# Side-chain swaps in a minibinder against a HicB-like antitoxin

The binder covers a mixed surface on a HicB-like antitoxin domain protein from Hyphomicrobiales: an exposed strand edge, the loop leading into it, and helices on either side. The 93-residue minibinder meets this surface mainly with its β-sheet. All structures and binding effects described here are predicted by computation, and none is measured.

Target sequence: MNYAIALIHEENGSFGISFPDFPGCISTASTIDEVIAKGGQALALHVEGMMEDGKTLPHLRGVRELRADPEMADWFEDATVAAIGVDLPKRVVRINISIDQGLLERIDRTAKALGQSRSAFLADAAKLHIADN

Starting binder sequence: SPLDLEKIEEIVEKVLGEKILEKAKSVSLTRRETEEGERALLSFFLKGGKQLAIHIFNDEVTSVDLQDKKGKRDEKKEKKLFKALKEYLEKNR

Modelled complex:
């Protein structure tokens, strides 16, 4: 379980929640309990969508790091700071590698025979090597 | 598809002002299928640090949330945008 810092603002009897590391991921509600629950659901959906799109998840900054960012000064004014739990599924990172062409052809044939993508095959092979050490 | 992002963006600009999406930092659409139906979230990071979230369930808008960079909520614009989006989705079902 990871935690994203959220900023909660109250005005005129209503609440807004925002997530500085996830621009555009906000919710509003009439009570603090509702805005926290709704915000957590919005964050979970937002993260799922980023993963489905193959996007890299942002670095989750802590309160000290966010307060040190001069662009965040307005956001912290009169805010209640909360830590909202979020499941960060595995980080998917794009890499470029150089590999022998003949080896790559063997990798692709083997992956296809196992019903795997190239990436899944390579990741499984790496996990096996890591576990053996 | 009733979730035509270009059409939704036109509605957002009409309600919030024609410059609001100019140099927007991000726009995203996220969908998840559930047994009860499809959930969608459109997230906008707008000019001036404003943020807009549009929540949709089975092609019905369920909430519109709009905050500025100081956390100020614009309930009048939220209601106006909710009505416009609701009418659009109902007509284009």
């Amino acid at each position: 379980m990871n935690y994203a810092i959220a900023l909660i603002h109250e005005e005129n009897g209503s609440f807004g929640i925002s997530f500085p590391d996830f621009p555009g991921c906000i919710s509003t509600a009439s009570t603090i309990d509702e805005v926290i629950a709704k915000g957590g659901q919005a964050l979970a959906l937002h993260v799922e969508g980023m993963m489905e799109d193959g996007k890299t998840l942002p670095h989750l900054r802590g309160v000290r790091e966010l307060r040190a960012d001069p662009e965040m000064a307005d956001w912290f004014e009169d805010a209640t700071v909360a830590a909202i739990g979020v499941d960060l599924p595995k980080r998917v990172v794009r890499i470029n590698i150089s590999i022998d062409q003949g080896l790559l052809e063997r990798i692709d044939r083997t992956a296809k025979a196992l019903g795997q993508s190239r990436s899944a095959f390579l990741a499984d092979a790496a996990k096996l090597h890591i576990a053996d050490n | 598809s009733p979730l035509d992002l270009e059409k939704i963006e036109e509605i957002v600009e009409k309600v919030l002002g024609e410059k609001i999406l100019e140099k927007a930092k991000s726009v995203s659409l996220t969908r998840r299928e559930t047994e009860e139906g499809e959930r969608a979230l459109l997230s906008f990071f707008l000019k001036g640090g404003k943020q807009l979230a549009i929540h949709i369930f089975n092609d019905e808008v369920t909430s519109v949330d709009l905050q500025d960079k100081k956390g100020k909520r614009d309930e009048k614009k939220e209601k106006k945008l909710f009505k416009a989006l609701k009418e659009y989705l109902e007509k284009n079902r």

Each trial alters the incumbent, the best design up to that point, and is compared with it. Swapped residues always belong to the binder.

## Trial 1. D65→S

D65, on strand 4, lies against target I26, S27 and T28, hydrogen-bonds to T28 and forms a salt bridge with target K38. With D65→S, the binder likely ranks below the incumbent. The variant has no reliable docked model. Serine is shorter and uncharged, so it may give up the K38 pairing with nothing nearby to compensate.

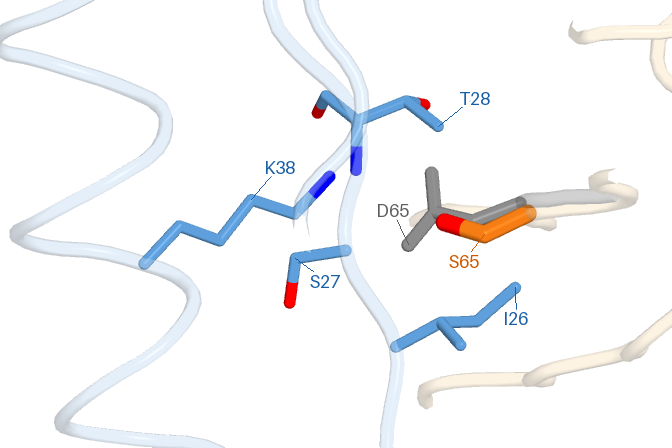
D65→S overlaid on the incumbent's pose near target I26, S27, T28 and K38, with the old side chain gray, the new one orange and target residues blue. Only one of the repeated predictions is pictured each time, with dashes for its possible hydrogen bonds; the discussion ignores those that don't recur across predictions.

## Trial 2. K69→W and R73→K

K69, on strand 4, forms a salt bridge with target D74 and rests against W75. R73, on strand 5, touches target S14 and hydrogen-bonds to T28. Swap in K69→W and R73→K, and the binder ends up weaker by prediction. Its placement is uncertain. Tryptophan cannot pair with an acid as lysine does, and lysine lacks arginine's broad hydrogen-bonding head; either could matter.

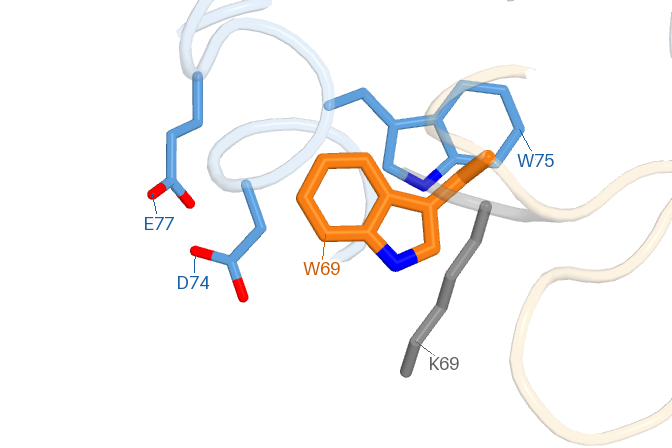
K69→W with target D74, W75 and E77.

## Trial 3. R31→M, K69→D and K72→E

R31, on strand 1, only grazes target E52. K69 pairs with target D74, and K72, on strand 5, lies against target E11. Together, the swaps give a worse predicted binder. No dependable complex emerges. All three remove positive charge near target acids, and two introduce negative charge, so repulsion is a plausible cause.

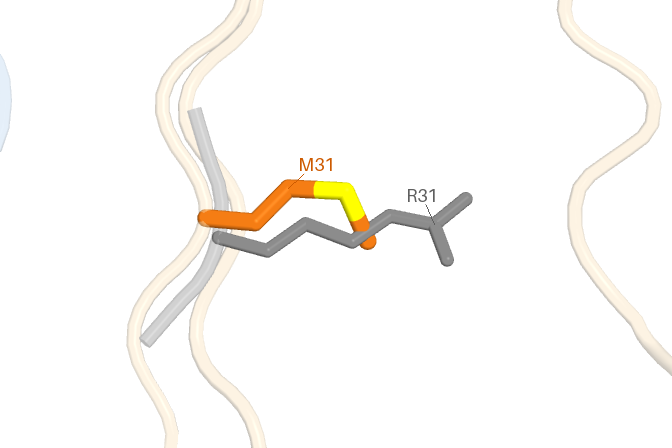
R31→M overlaid on the incumbent's pose, with no target residue close enough to draw.

## Trial 4. L41→A, A53→T and E78→Y

Here L41→A, A53→T and E78→Y are examined. L41, on strand 2, nestles against target A42 and L45; A53, on strand 3, meets target I26; and E78, in helix 2, brushes target T28. Predicted binding is diminished. The docking is unresolved, but alanine may leave a hydrophobic gap against the target helix, and branched threonine may crowd I26.

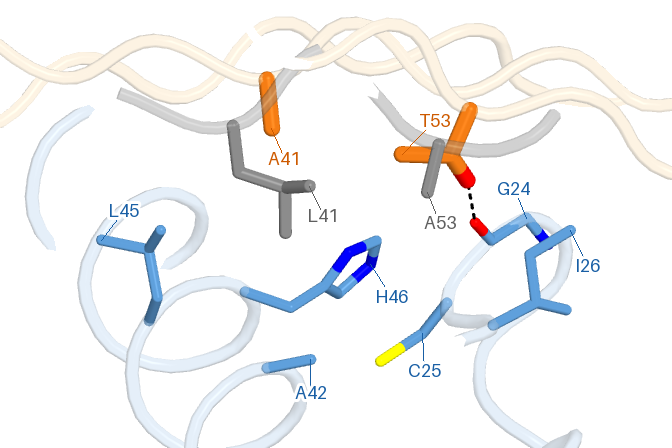
A53→T and L41→A with target G24, I26, A42, L45 and H46.

## Trial 5. D65→T and R73→K

D65 and R73 both hydrogen-bond to target T28, and D65 also pairs with target K38. The predicted affinity of the D65→T, R73→K variant, set against the incumbent, comes out behind. No pose can be trusted. Threonine, like serine, removes the charge facing K38, though R73→K also appears in the weaker variant of trial 2 and may contribute.

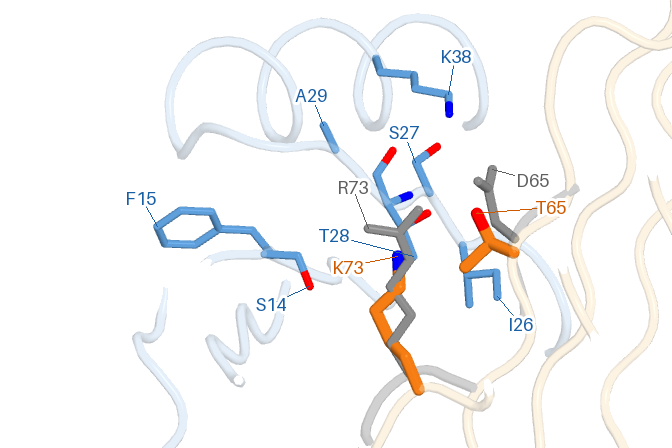
D65→T and R73→K overlaid on the incumbent's pose near target S14, I26, T28 and K38.

## Trial 6. R32→K and A53→S

R32, on strand 1, forms a salt bridge with target E48, while A53 sits against target I26. With R32→K and A53→S, the binder likely ranks above the incumbent, and both swaps are carried forward.

K32 keeps the salt bridge and also reaches target L45. S53 stays against I26 and adds hydrogen bonds to the backbone of target G24 and I26. A small hydroxyl probably suits this exposed backbone, satisfying polar groups with little added bulk, but the pair is not tested separately.

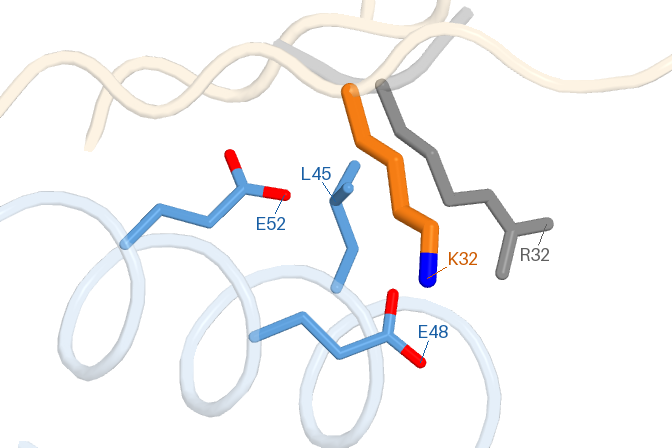
R32→K with target L45, E48 and E52.

## Trial 7. K70→E, E75→V and E78→A

In the new incumbent, loop residue K70 touches target D74 and forms a salt bridge with target E77. In the binder's helix 2, E75 skims target S14 and E78 hydrogen-bonds to target T28. Make these three swaps and the binder ends up far weaker in the prediction. It has no credible pose. Glutamate at 70 would face like charges, and alanine at 78 cannot keep the side-chain hydrogen bond.

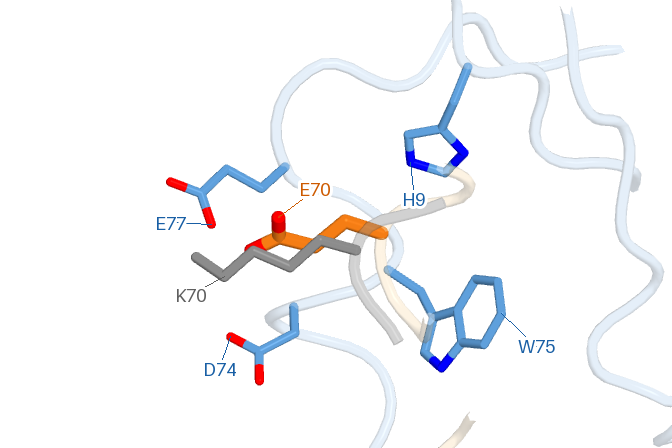
K70→E overlaid on the incumbent's pose near target D74, W75 and E77.

## Trial 8. L41→P, F45→M and S63→D

On strand 2, L41 contacts target A42, L45 and H46, and F45 rests on target P23. S63, on strand 4, hydrogen-bonds to target K38. The combination gives a far worse predicted binder. Its binding mode is undetermined. Proline lacks the backbone NH needed for sheet pairing and may distort strand 2, while methionine removes the aromatic face against P23. Any benefit of aspartate near K38 would be masked.

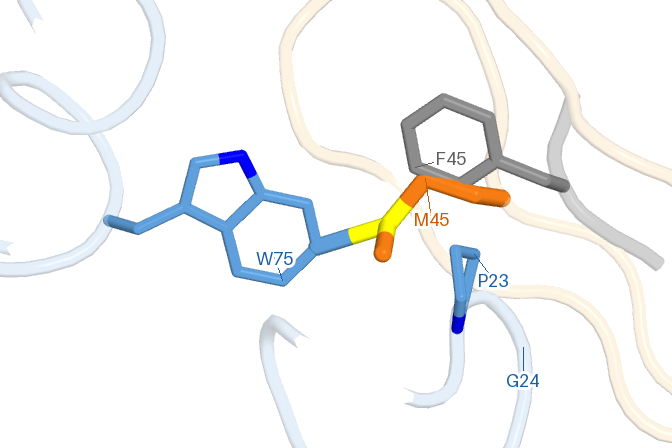
F45→M with target P23, G24 and W75.

## Trial 9. Q67→M

Here Q67→M is examined. The glutamine, on strand 4, lies over target G16, I26 and T28. Modelled binding is enhanced, and M67 joins the incumbent.

Methionine touches the same residues, so the gain probably comes from chemistry rather than reach. Glutamine places an amide on a largely nonpolar patch without hydrogen-bonding to the target. Methionine offers similar length and flexibility and is easier to bury.

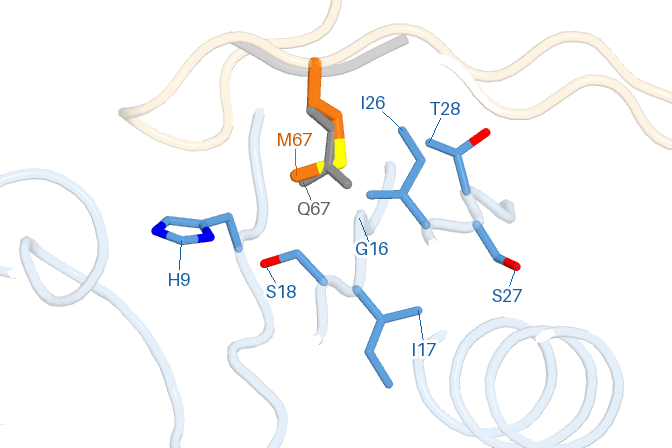
Q67→M with target G16, I26, S27 and T28.

## Trial 10. D65→N and K72→R

D65 links target T28 and K38, and K72 leans on target E11. The computed affinity of the D65→N, K72→R variant comes out behind the incumbent's.

R72 still meets E11. N65 remains against target I26, S27 and T28, hydrogen-bonding to both the side chain and backbone of T28, but the salt bridge is gone. So are the hydrogen bonds from binder S63 to target K38 and from binder S53 to target G24. Releasing K38 for so little in return is a likely cost.

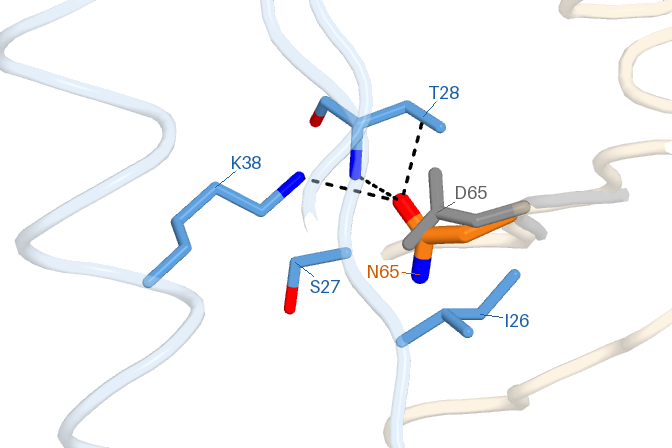
D65→N with target I26, S27, T28 and K38.

## Trial 11. Q51→I and L52→N

Q51, on strand 3, hydrogen-bonds to the backbone of target G24 and contacts G24, I26 and W75. Its neighbour L52 is marginal to the interface. With Q51→I and L52→N, the binder likely ranks below the incumbent.

I51 keeps G24 and I26 but loses W75 and the hydrogen bond, and N52 makes no lasting contact. Binder L41 and S43 also lose target H46, despite some new contacts elsewhere. The missing amide may be responsible, although asparagine could also unsettle the strand.

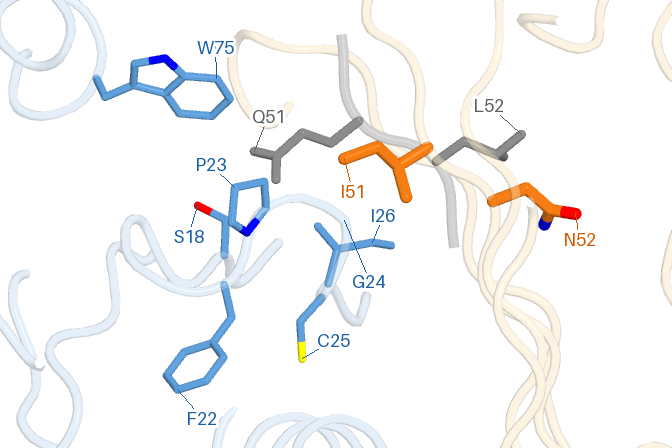
Q51→I and L52→N with target P23, G24, I26 and W75.

## Trial 12. M67→F and E78→P

M67 covers target G16, I26 and T28, while E78 now only brushes T28. Swap in M67→F and E78→P, and the binder ends up far weaker by prediction. No convincing arrangement is found. A rigid ring may not fit where methionine does, and proline may disrupt helix 2; these explanations cannot be separated.

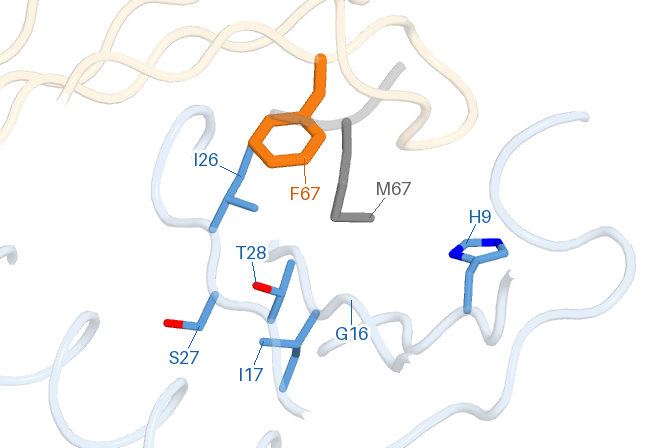
M67→F with target G16, I26, S27 and T28.

## Trial 13. Q51→Y

This trial changes only Q51, which bonds to the backbone of target G24 and touches target I26 and W75. The result is a worse predicted binder.

Tyrosine contacts all three residues but forms no hydrogen bond to G24. As with isoleucine, binder L41 and S43 lose target H46. Binder F45 gains contact with target G24, and binder R73 bonds to the backbone of target A29, evidently without compensating. Both replacements suggest that the glutamine amide helps hold the sheet in position.

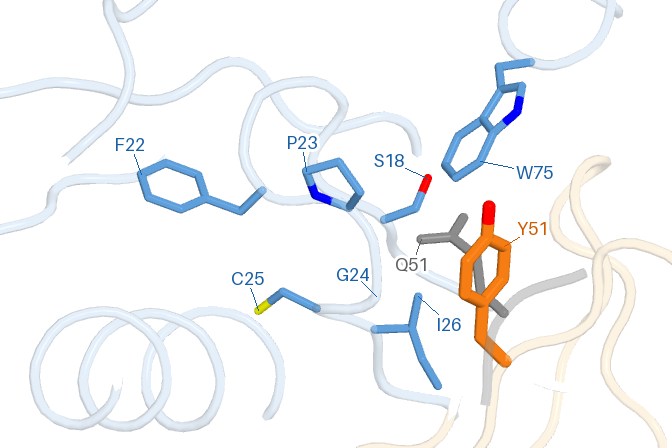
Q51→Y with target P23, G24, I26 and W75.

## Trial 14. T30→A and K86→S

Here T30→A and K86→S are examined. T30, on strand 1, touches target L45 and G49, whereas K86, in helix 2, lies outside the interface. Predicted binding is greatly enhanced, and both swaps are kept.

A30 touches only L45, binder K32 loses its contact with L45, and S86 remains away from the target. The contacts do not explain the gain. A smaller residue might seat more easily against the target helix, but an indirect effect of S86 cannot be excluded.

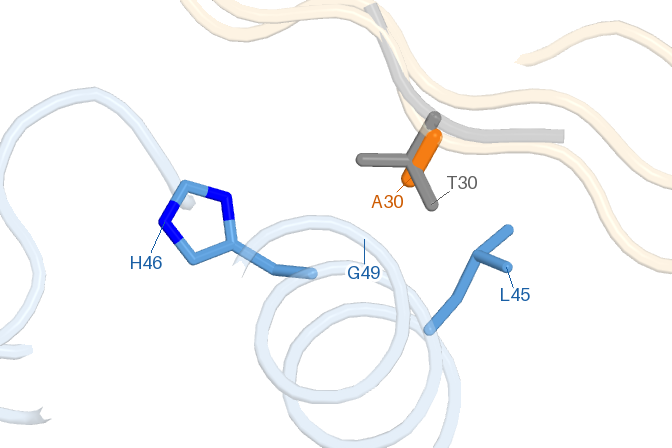
T30→A with target L45, H46 and G49.

## Trial 15. E35→P

E35 sits in a binder loop and makes no persistent target contact. The predicted affinity of the E35→P variant comes out about even, and the incumbent stays. Proline likewise remains clear of the target, and the loop apparently accommodates its restricted backbone.

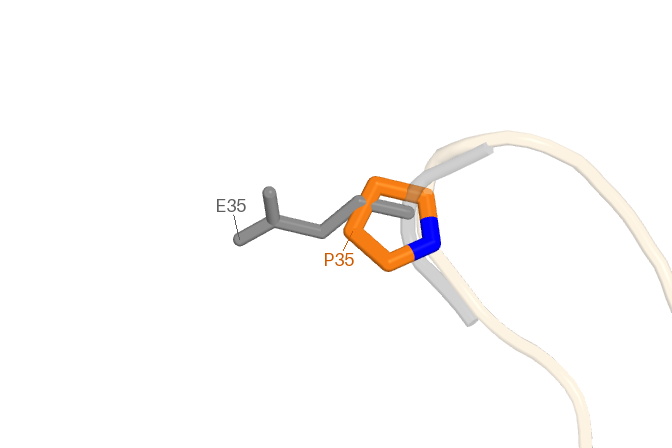
E35→P, with no target residue close enough to draw.

## Trial 16. S26→E, R39→I and S63→A

S26, on strand 1, grazes target P23, and R39, on strand 2, skims target Q41, A42 and L45. S63 hydrogen-bonds to target K38. With all three swapped, the binder likely ranks far below the incumbent.

E26 lightly touches target P23 and K55, I39 settles against target L45, and A63 leaves the interface. Binder H55 and D65 also lose hold of K38. The collapse of this polar network, with no replacement, may outweigh the added hydrophobic contact.

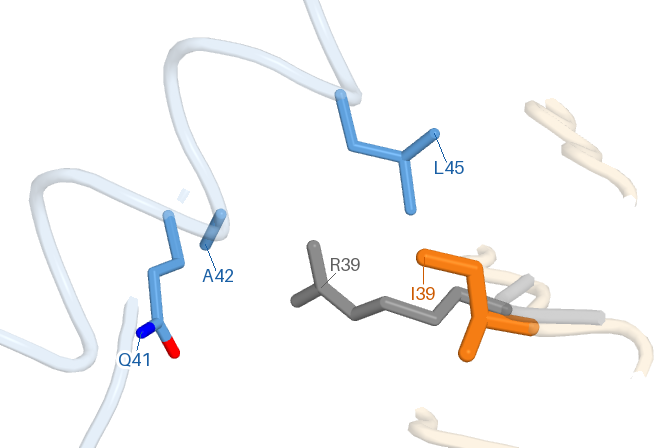
R39→I with target Q41, A42 and L45.

## Trial 17. K14→E and A84→L

Neither K14, in helix 1, nor A84, in helix 2, engages the target. Swap in K14→E and A84→L, and the design is expected to bind much like the incumbent, which is retained. Both new residues stay off the interface, probably explaining why added bulk and a reversed charge matter little.

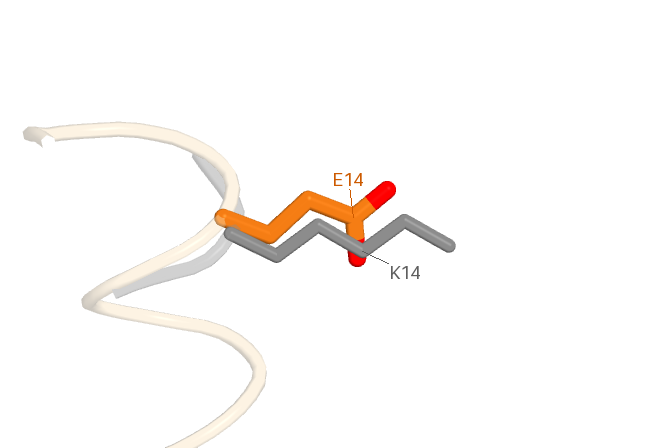
K14→E, with no target residue close enough to draw.

## Trial 18. S63→Q, D65→A and D68→K

On strand 4, S63 and D65 both engage target K38, D65 also contacts target I26, S27 and T28, and D68 has no regular partner. The three swaps give a better predicted binder and are adopted.

Q63 hydrogen-bonds to the backbone and side chain of target T28. A65 touches only I26, and K68 grazes target W75. Binder Q51 gains target P23, M67 trades T28 for W75, and K70 forms a backbone-to-backbone hydrogen bond with target D74. The K38 interactions and binder K69's salt bridge to D74 are lost.

Earlier replacements of D65 all retain serine at 63. Here the longer glutamine seems to take over the bonding to T28, which may make aspartate dispensable, although no swap is isolated.

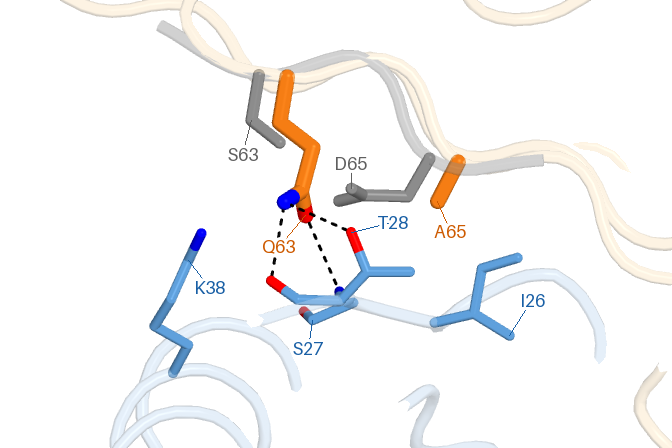
D65→A and S63→Q with target I26, S27, T28 and K38.

## The resulting design

The trial 18 variant is the best overall, with a confidently modelled interface and far better predicted binding than the start. It carries T30→A, R32→K, A53→S, S63→Q, D65→A, Q67→M, D68→K and K86→S.

Final binder sequence: SPLDLEKIEEIVEKVLGEKILEKAKSVSLARKETEEGERALLSFFLKGGKQLSIHIFNDEVTQVALMKKKGKRDEKKEKKLFKALSEYLEKNR

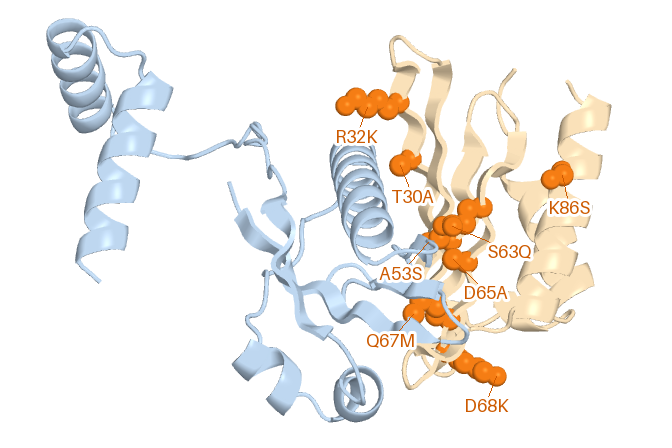
The whole final complex, with the target pale blue, the binder pale orange and side chains that differ from the start as orange spheres.

## What this target asks of a binder

The predictions favor polar side chains along the exposed backbone from target G24 to T28, supplied by binder Q51, S53, H55 and Q63, with R73 alongside. Around these they favor fitted nonpolar contacts: flexible M67 over target G16, I26 and W75, F45 on target P23, and L41 and a small A30 against the helix bearing target L45. At the margins, positive side chains suit target acids, with binder K32 at E48 and K69 and K70 near D74 and E77. Only positions 51 and 67 among these are supported by single swaps.

The predictions argue against replacing the amide at 51 with a hydrophobic or aromatic group, and against removing D65 or S63 without another polar anchor. Acids at binder 69, 70 or 72 and prolines within the sheet or helix 2 are also best avoided, although that evidence comes from combined swaps.